# Binding the strands and loops of a PepSY-like protein

The surface covered by this binder is a patch of β-sheet and the loops around it, with nonpolar side chains near the middle and many acidic ones along the rim. It belongs to the target, a beta-lactamase-inhibitor-like, PepSY-like protein from Flavobacterium. The binder is an 84-residue minibinder. All structures and effects on binding described here are computed by a structure prediction model, and none has been measured at the bench.

Target sequence: MLSSTTFYAQQFKFKTTSLTVLERGGRNNEWGKWSEPLDTQLYIVLDFDKSKIIVYSREIQHYRILENLPKEVTNVDEINSYLCKNQFGEAAKVSFLVRKDQSNKTQMYIYFTDIVFCYDITEVTE

Starting binder sequence: MKARLLKLGDTEATFEVTADDGLKFLMTVEFKKVSDDPNDDSPYQIKYMSVEPSGKEALADGLSPESFREFLRSLKKLIKEGSQ

Predicted starting complex, target first:
């Protein structure tokens, strides 16, 4: 329901609680296992007016939104995905996932060809 | 961020990691060899990572995805060097 709030639809803010990482590698292109969760507290801004997602790690991550993908809704998940390019011109898909069967646990996935970053997040309402 | 290999097993390696501010912490990775090509300078996949609590924020907060990927490549190179 991120896009259903008309007054606040321009910008959404999140705070991270953990990072997990999933690597793909080798000649078989096989996905590994998710890493042990790493504690983190980063600020995230999703800015539809400027078509950007910004993650405020020490090295700031900039994702320019090129395309909003169709929303995916199932009995257990709701997913809003964005095709992006980062500050280095690399393609990345950024997905905001709500796990309805896990008390609406919210996560942000960043997909690259060889690795996926998954942040557990909570929305910041100010 | 730099790492030094401390222990190397068949599927597990332990590193001492030094963050840019000098903080040192232990990191253990589970890995699998995924290439038999001797010309592959990174023939390993990291399957799991465990980080000493003192290092979790330094690693997750400090690195962009690009820097994180470069760091992982450096770990795989150390595993290859240690296995020879």
């Amino acid at each position: 329901m991120l896009s259903s709030t008309t007054f606040y639809a321009q910008q959404f803010k999140f705070k991270t609680t953990s990072l997990t990482v999933l690597e793909r590698g080798g000649r078989n292109n096989e996905w590994g296992k998710w890493s042990e969760p790493l504690d983190t507290q980063l600020y995230i801004v999703l800015d539809f007016d400027k078509s950007k997602i910004i993650v405020y790690s020490r090295e700031i991550q900039h994702y320019r939104i090129l395309e909003n993908l169709p929303k995916e809704v199932t009995n257990v998940d709701e997913i809003n995905s964005y095709l992006c390019k980062n500050q280095f011109g690399e393609a990345a898909k950024v997905s905001f996932l709500v796990r309805k069967d896990q008390s609406n646990k919210t996560q942000m996935y960043i997909y690259f060809t060889d690795i996926v970053f998954c942040y557990d997040i909570t929305e910041v309402t100010e | 961020m730099k790492a030094r290999l401390l222990k190397l097993g068949d599927t597990e390696a332990t590193f001492e990691v030094t963050a840019d501010d000098g903080l040192k912490f232990l990191m253990t990775v589970e890995f699998k060899k995924v290439s038999d090509d001797p010309n592959d300078d990174s023939p390993y996949q990291i399957k799991y990572m465990s980080v000493e609590p003192s290092g979790k924020e330094a690693l997750a907060d400090g690195l962009s995805p690009e820097s994180f990927r470069e760091f992982l490549r450096s770990l795989k190179k150390l595993i290859k060097e240690g296995s020879q």

The binder's fourth strand runs along the target loop from Lys33 to Glu36, pairing with it backbone to backbone. Its first helix lies over target Leu38, Thr40 and Leu42. Its second helix covers target Val21, Phe112, Ile115 and Phe117 and reaches the acids Glu90 and Asp114.

Each mutant is made from the best binder so far, called the incumbent, and compared with it. Substitutions carry forward only when the mutant becomes the new incumbent.

## The turn between the helices

The first mutant is D61N/S64G. Binder Asp61 hydrogen-bonds to target Thr40, rests against Thr40 and Leu42, and pairs its backbone with that of Arg58. Binder Ser64 bonds to target Glu59 through both side chain and backbone. In silico, the mutant is about level with the starting design, which remains the incumbent. Asn61 adds a hydrogen bond to the backbone of target Gln41, while Gly64 keeps only the backbone bond to Glu59. A gain and a loss may be cancelling.

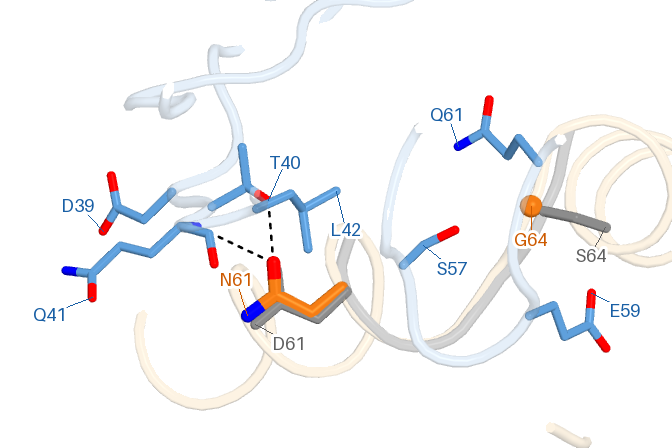
D61N/S64G near target Thr40, Gln41, Leu42 and Glu59, with old side chains in gray, new ones in orange and target residues in blue. These views use one predicted model apiece and draw its polar contacts as dashes; a bond that most other predictions lack is treated as absent in the text.

E66A changes a binder glutamate that lies against target Phe88, close to the like charge of Glu90. The computed result is essentially a tie, and the incumbent stays. Alanine removes the charge but only grazes Phe88, so any relief from repulsion may be paid for in lost packing.

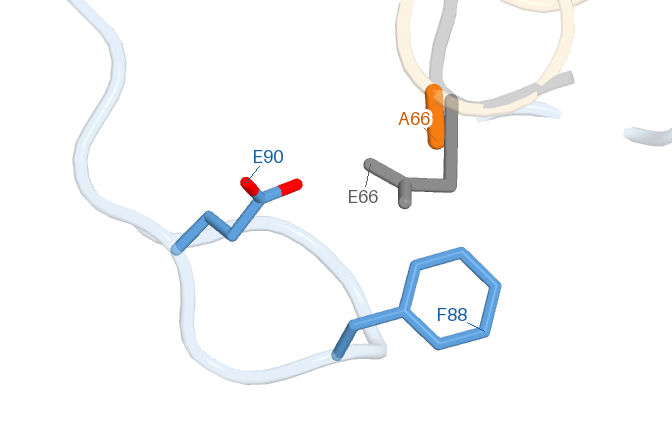
E66A beside target Phe88 and Glu90.

E66R puts arginine in place of the same glutamate, next to target Phe88 and Glu90. This mutant outperforms the incumbent in silico and replaces it. Arg66 keeps the Phe88 contact, though it forms no salt bridge with Glu90. Taken with the alanine result, this suggests that the position benefits from a side chain that reaches the ring without bringing a negative charge.

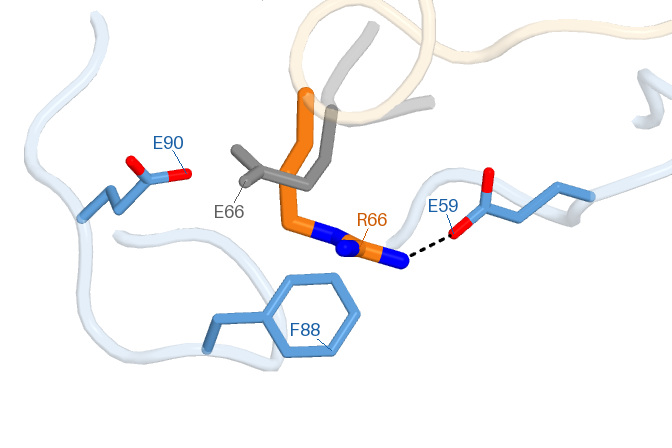
E66R with target Glu59, Phe88 and Glu90.

## The helices over the target's sheet

V34N/A60F alters two separate sites. Binder Val34, in a loop, touches target Gly26, and Ala60, in the first helix, sits against target Leu19 and Leu38. The pair underperforms badly in silico and is dropped. The model cannot place the binder reliably, so there are no new contacts to read. A phenyl ring may be too large for the space alanine occupies, but the change at position 34 could share the blame.

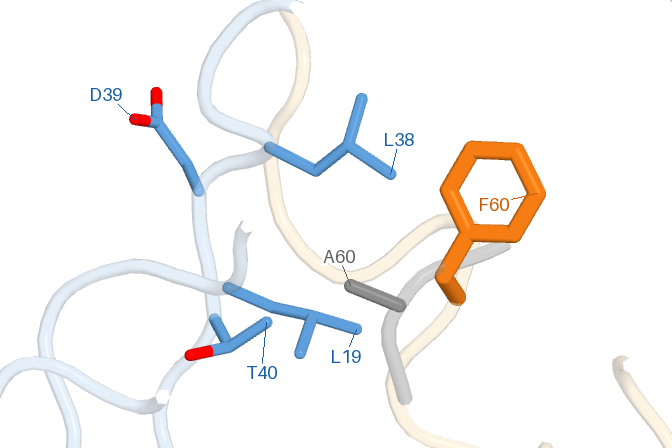
A60F among target Leu19, Leu38, Asp39 and Thr40.

P65W replaces the proline at the start of the binder's second helix, which nestles against target Gln61, Phe112 and Phe117. In silico it underperforms by a wide margin, and proline stays. No dependable bound arrangement emerges. Proline suits the first turn of a helix and offers a compact ring to aromatic neighbors, and tryptophan probably gives up both advantages.

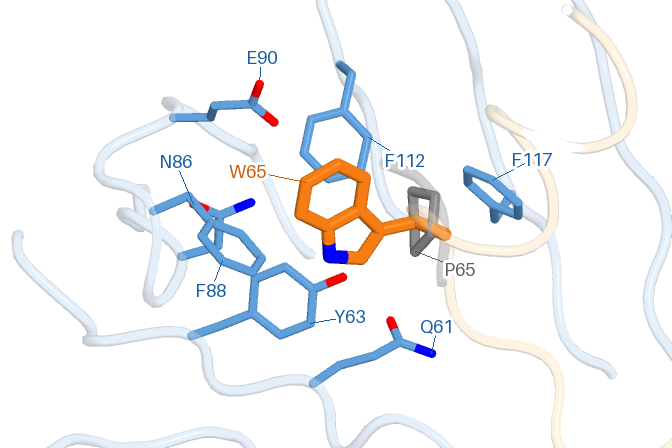
P65W with target Gln61, Tyr63, Phe112 and Phe117.

F68M exchanges the binder phenylalanine that, in the incumbent, covers target Val21, Ile115 and Phe117. The mutant roughly matches the incumbent in silico and is not carried forward. Methionine reaches the same residues, which suggests that a flexible nonpolar chain can stand in for the aromatic ring.

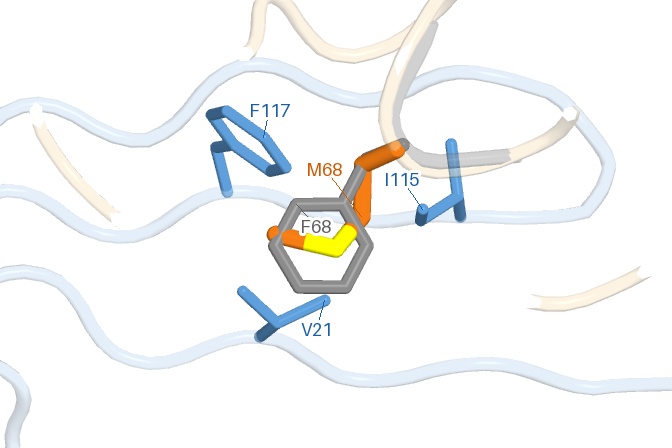
F68M against target Val21, Ile115 and Phe117.

D61N now comes alone, on the binder carrying Arg66. Here Asp61 hydrogen-bonds to target Thr40, touches Leu42 and pairs with the Arg58 backbone. The substitution outperforms the incumbent in silico and is kept. Asn61 bonds to the backbone of target Gln41 in place of Thr40 and retains the other contacts. Shedding a negative charge near target Asp39 and Glu59 is a plausible benefit. Gly64 may have masked this effect earlier, although that comparison also had a different residue at position 66.

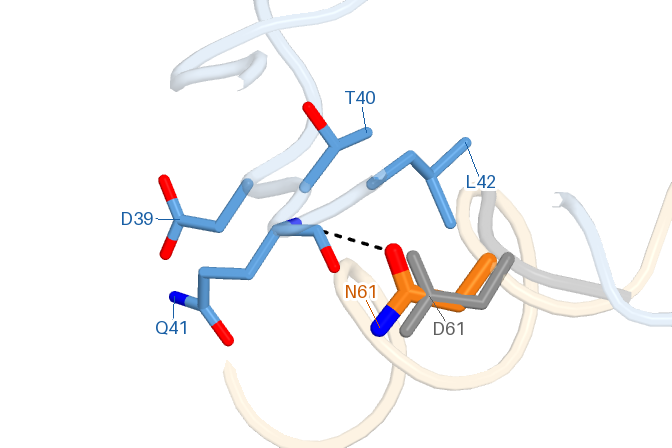
D61N beside target Asp39, Thr40, Gln41 and Leu42.

P65R puts a long, charged side chain where the binder's proline meets target Gln61, Phe112 and Phe117. It underperforms severely in silico, leaving the incumbent in place. The complex is too uncertain to interpret. Although target acids lie nearby, arginine is probably a poor substitute for a small ring held against aromatic side chains.

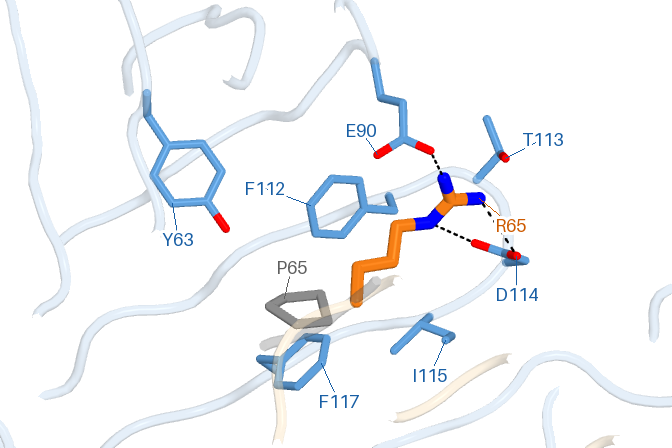
P65R near target Glu90, Phe112, Asp114 and Phe117.

## Around target Val21

M49F lies on the binder's fourth strand, where methionine only brushes target Val21, Ser35 and Glu36. In silico the mutant outperforms the incumbent, so Phe49 joins Arg66 and Asn61. The ring settles against target Val21, Ser35 and Leu38. A broad, rigid side chain seems to fill space that methionine leaves loosely occupied.

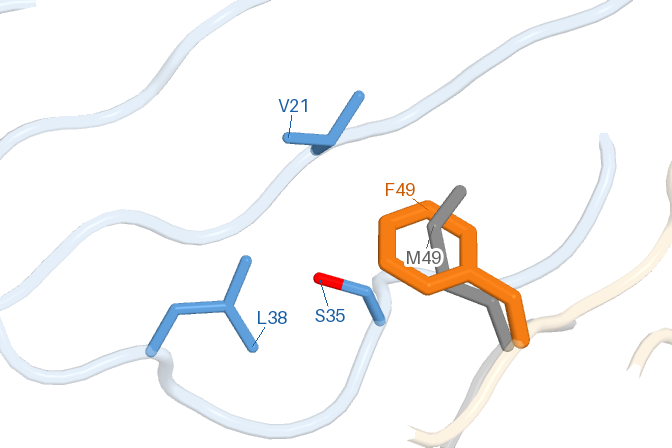
M49F with target Val21, Ser35 and Leu38.

F68E/R69L changes neighbors on the second helix. Binder Phe68 covers target Val21, Ile115 and Phe117, while Arg69 forms salt bridges with target Glu90 and Asp114. This combination underperforms heavily in silico and is set aside. The model finds no trustworthy placement for it. Burying a carboxylate among nonpolar groups and removing salt bridges could each be costly, and this mutant cannot separate the two.

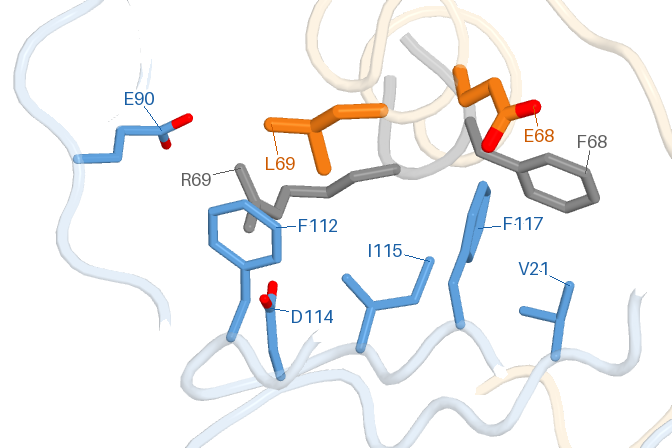
F68E/R69L laid onto the earlier design's pose, with target Val21, Glu90, Asp114, Ile115 and Phe117.

## The fourth strand and the start of the second helix

Y48M replaces a binder tyrosine that lies along target Trp34 and Ser35. The mutant underperforms in silico, and tyrosine is retained. Met48 makes only faint contact with Trp34, so a flat ring probably covers this stretch of loop better than a narrow chain does.

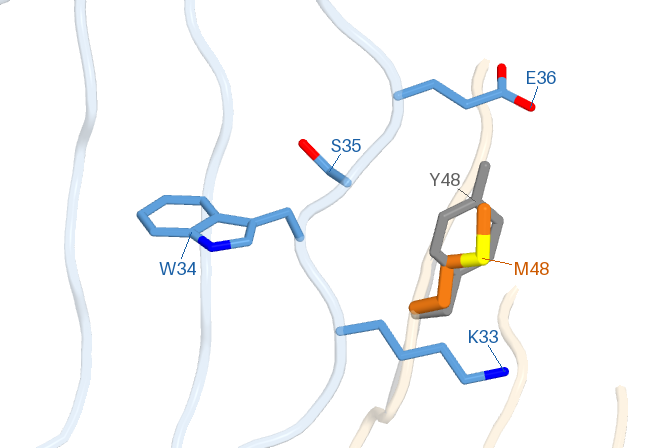
Y48M along target Lys33, Trp34, Ser35 and Glu36.

Y48F/R66Q changes that same tyrosine, beside target Trp34 and Ser35, together with the binder arginine on target Phe88. The two designs perform about equally in silico, so the incumbent stands. Phe48 contacts the target loop from Lys33 through Glu36, and Gln66 still leans on Phe88. Unless the substitutions offset each other, neither the tyrosine hydroxyl nor the arginine charge is essential.

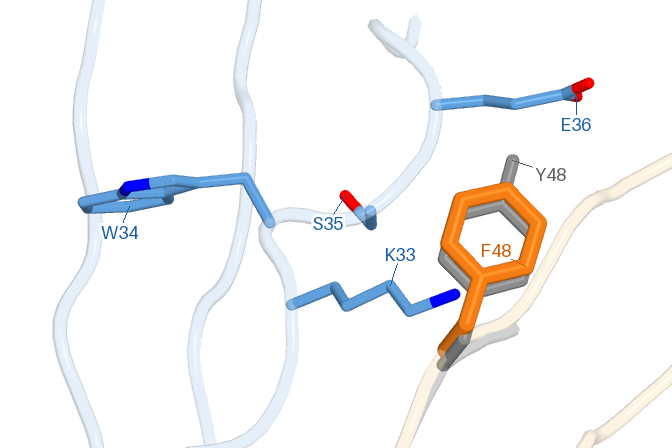
Y48F along target Lys33, Trp34, Ser35 and Glu36.

P65Y sets tyrosine in the binder proline's place against target Gln61, Phe112 and Phe117. In silico, it underperforms and is not kept. Tyr65 touches target Glu90, Phe112, Asp114, Ile115 and Phe117 and hydrogen-bonds to Asp114, but it leaves Gln61, and binder Arg69 loses its salt bridge to Asp114. The larger ring appears to gain its contacts at a neighbor's expense.

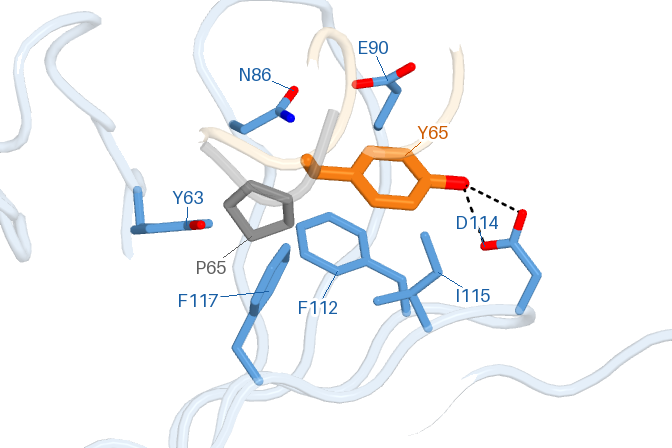
P65Y among target Glu90, Phe112, Asp114, Ile115 and Phe117.

I46H alters a fourth-strand residue whose contact with the target is a hydrogen bond from its backbone to Glu23. The mutant underperforms greatly in silico, and Ile46 stays. His46 both touches and hydrogen-bonds to target Glu23, so the contacts do not explain the loss. Isoleucine favors β-strands and may be supporting the binder's own fold.

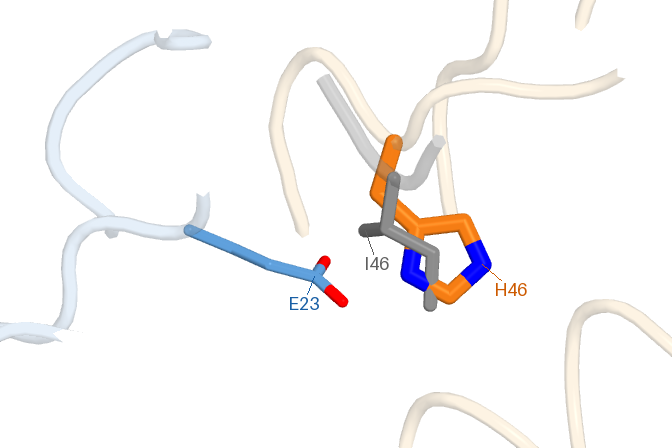
I46H beside target Glu23.

## The polar rim

N61R replaces the binder asparagine that, in the current incumbent, hydrogen-bonds to target Thr40 and the Gln41 backbone, touches Thr40 and Leu42, and pairs with the Arg58 backbone. The outcome in silico is about even, and Asn61 remains. Arg61 keeps only the Leu42 contact and the backbone pairing, while binder Asp20 gains a salt bridge to target Arg58. That bridge may compensate, but the result also fits the idea that avoiding a negative charge here matters more than any particular side-chain hydrogen bond.

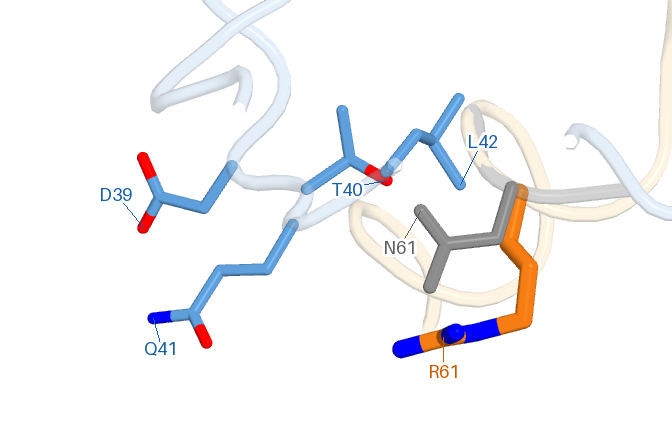
N61R with target Asp39, Thr40, Gln41 and Leu42.

R66N shortens the binder side chain resting on target Phe88. This mutant is on a par with the incumbent in silico, so arginine is retained. Asn66 still touches Phe88 and adds hydrogen bonds to target Asn86 and Glu90. Arginine, glutamine and asparagine all reach the ring without a negative charge, which may be why they fare alike.

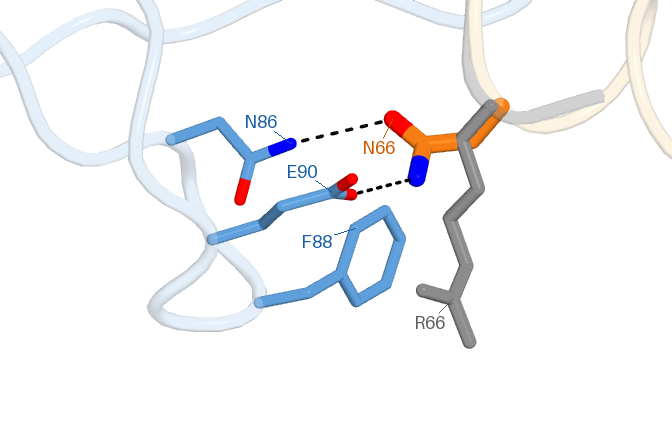
R66N beside target Asn86, Phe88 and Glu90.

## The strand pairing and the nonpolar patch

K47E/F68M combines a charge reversal on the fourth strand with a substitution on the second helix. Binder Lys47 pairs its backbone with target Lys33, and Phe68 covers target Val21, Ile115 and Phe117. Together the substitutions outperform the incumbent in silico, and both carry forward. Glu47 and Met68 keep their predecessors' contacts, while binder Tyr48 gains contact with target Glu36 and Phe49 gains a backbone hydrogen bond to it. Glutamate may suit the neighborhood of target Lys33 better than another lysine, though it forms no salt bridge. The earlier tie for F68M points toward K47E, but that tie predates Asn61 and Phe49, so the credit remains uncertain.

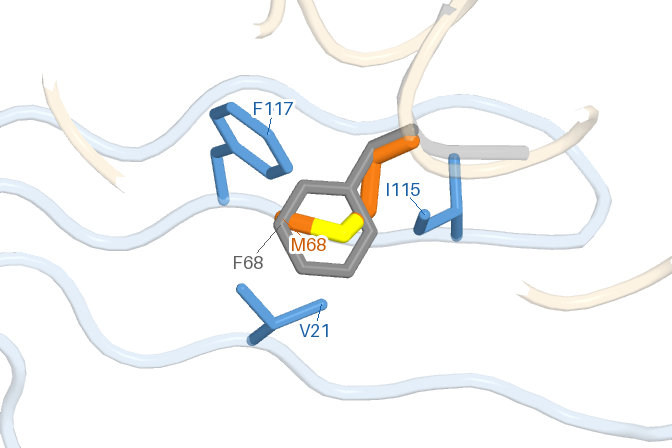
F68M with target Val21, Ile115 and Phe117.

M68R swaps the binder's new methionine, lying on target Val21, Ile115 and Phe117, for arginine. In silico the mutant underperforms drastically and is discarded. Its position on the target cannot be modelled with confidence. A guanidinium group is costly to strip of water, and this nonpolar patch presumably offers little in return, as may also be true for glutamate in F68E/R69L.

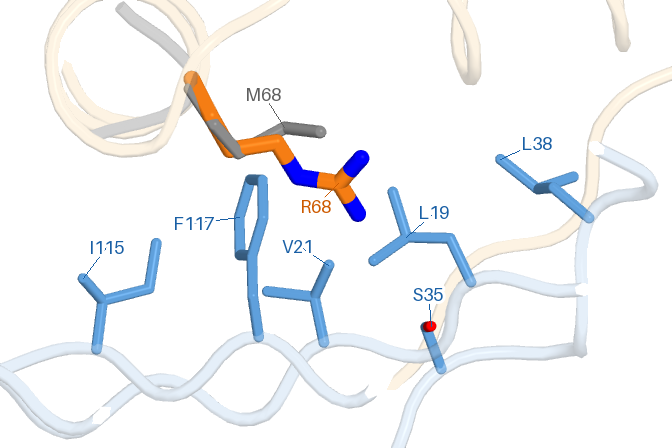
M68R among target Val21, Leu38, Ile115 and Phe117.

P65W is made on the present incumbent, whose proline still meets target Gln61, Phe112 and Phe117. It underperforms by a large margin in silico, so Pro65 is kept. This time the contacts can be read: Trp65 touches target Asn86, Glu90, Phe112 and Phe117, while binder Met68 loses contact with target Val21 and Ile115, and Arg69 no longer presses against Asp114. The bulky indole probably levers the second helix away from the sheet.

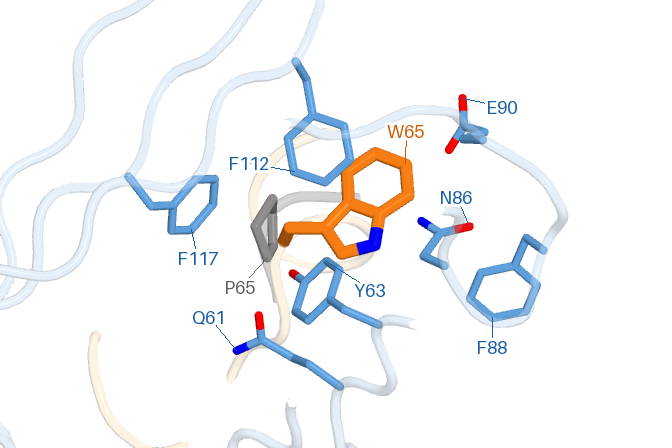
P65W near target Asn86, Glu90, Phe112 and Phe117.

## The interface as a whole

The best design of the series carries K47E/M49F/D61N/E66R/F68M. It far outperforms the starting binder in silico, and its interface is predicted with confidence.

Final binder sequence: MKARLLKLGDTEATFEVTADDGLKFLMTVEFKKVSDDPNDDSPYQIEYFSVEPSGKEALANGLSPRSMREFLRSLKKLIKEGSQ

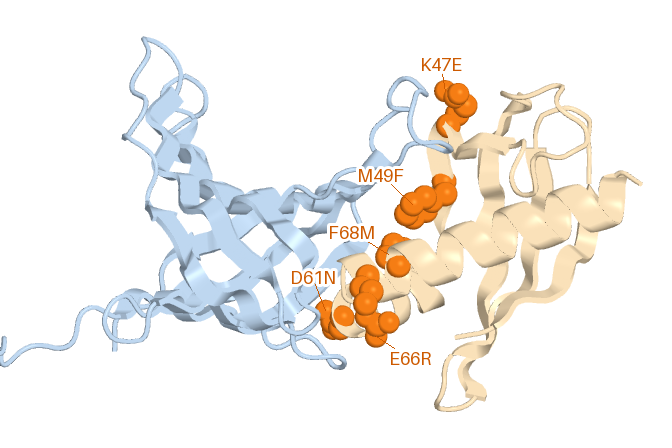
The whole final complex, with the target in pale blue, the binder in pale orange and the side chains that differ from the start as orange spheres.

Along the target loop from Lys33 to Glu36, the predictions favor a binder strand that pairs through its backbone and carries aromatic rings at positions 48 and 49, the first lying along Trp34 and Ser35 and the second reaching Val21 and Leu38. They prefer isoleucine to histidine at 46, and they favor glutamate at 47, at least in company with Met68.

Over the sheet, the predictions favor nonpolar side chains of fitting size. Binder Pro65, against target Phe112 and Phe117, is preferred to every replacement tried, and position 68 takes methionine or phenylalanine against target Val21, Ile115 and Phe117. At the rim, they favor polar, non-acidic residues at binder positions 61 and 66, with 66 long enough to reach target Phe88. The binder's small Ala60 and salt-bridging Arg69 are sensible to keep, although the evidence for each comes from a double mutant.

For predicted binding, the things to avoid are bulk at binder position 65, charge at 68, loss of the ring at 48, and acids at 61 and 66, near the target's own.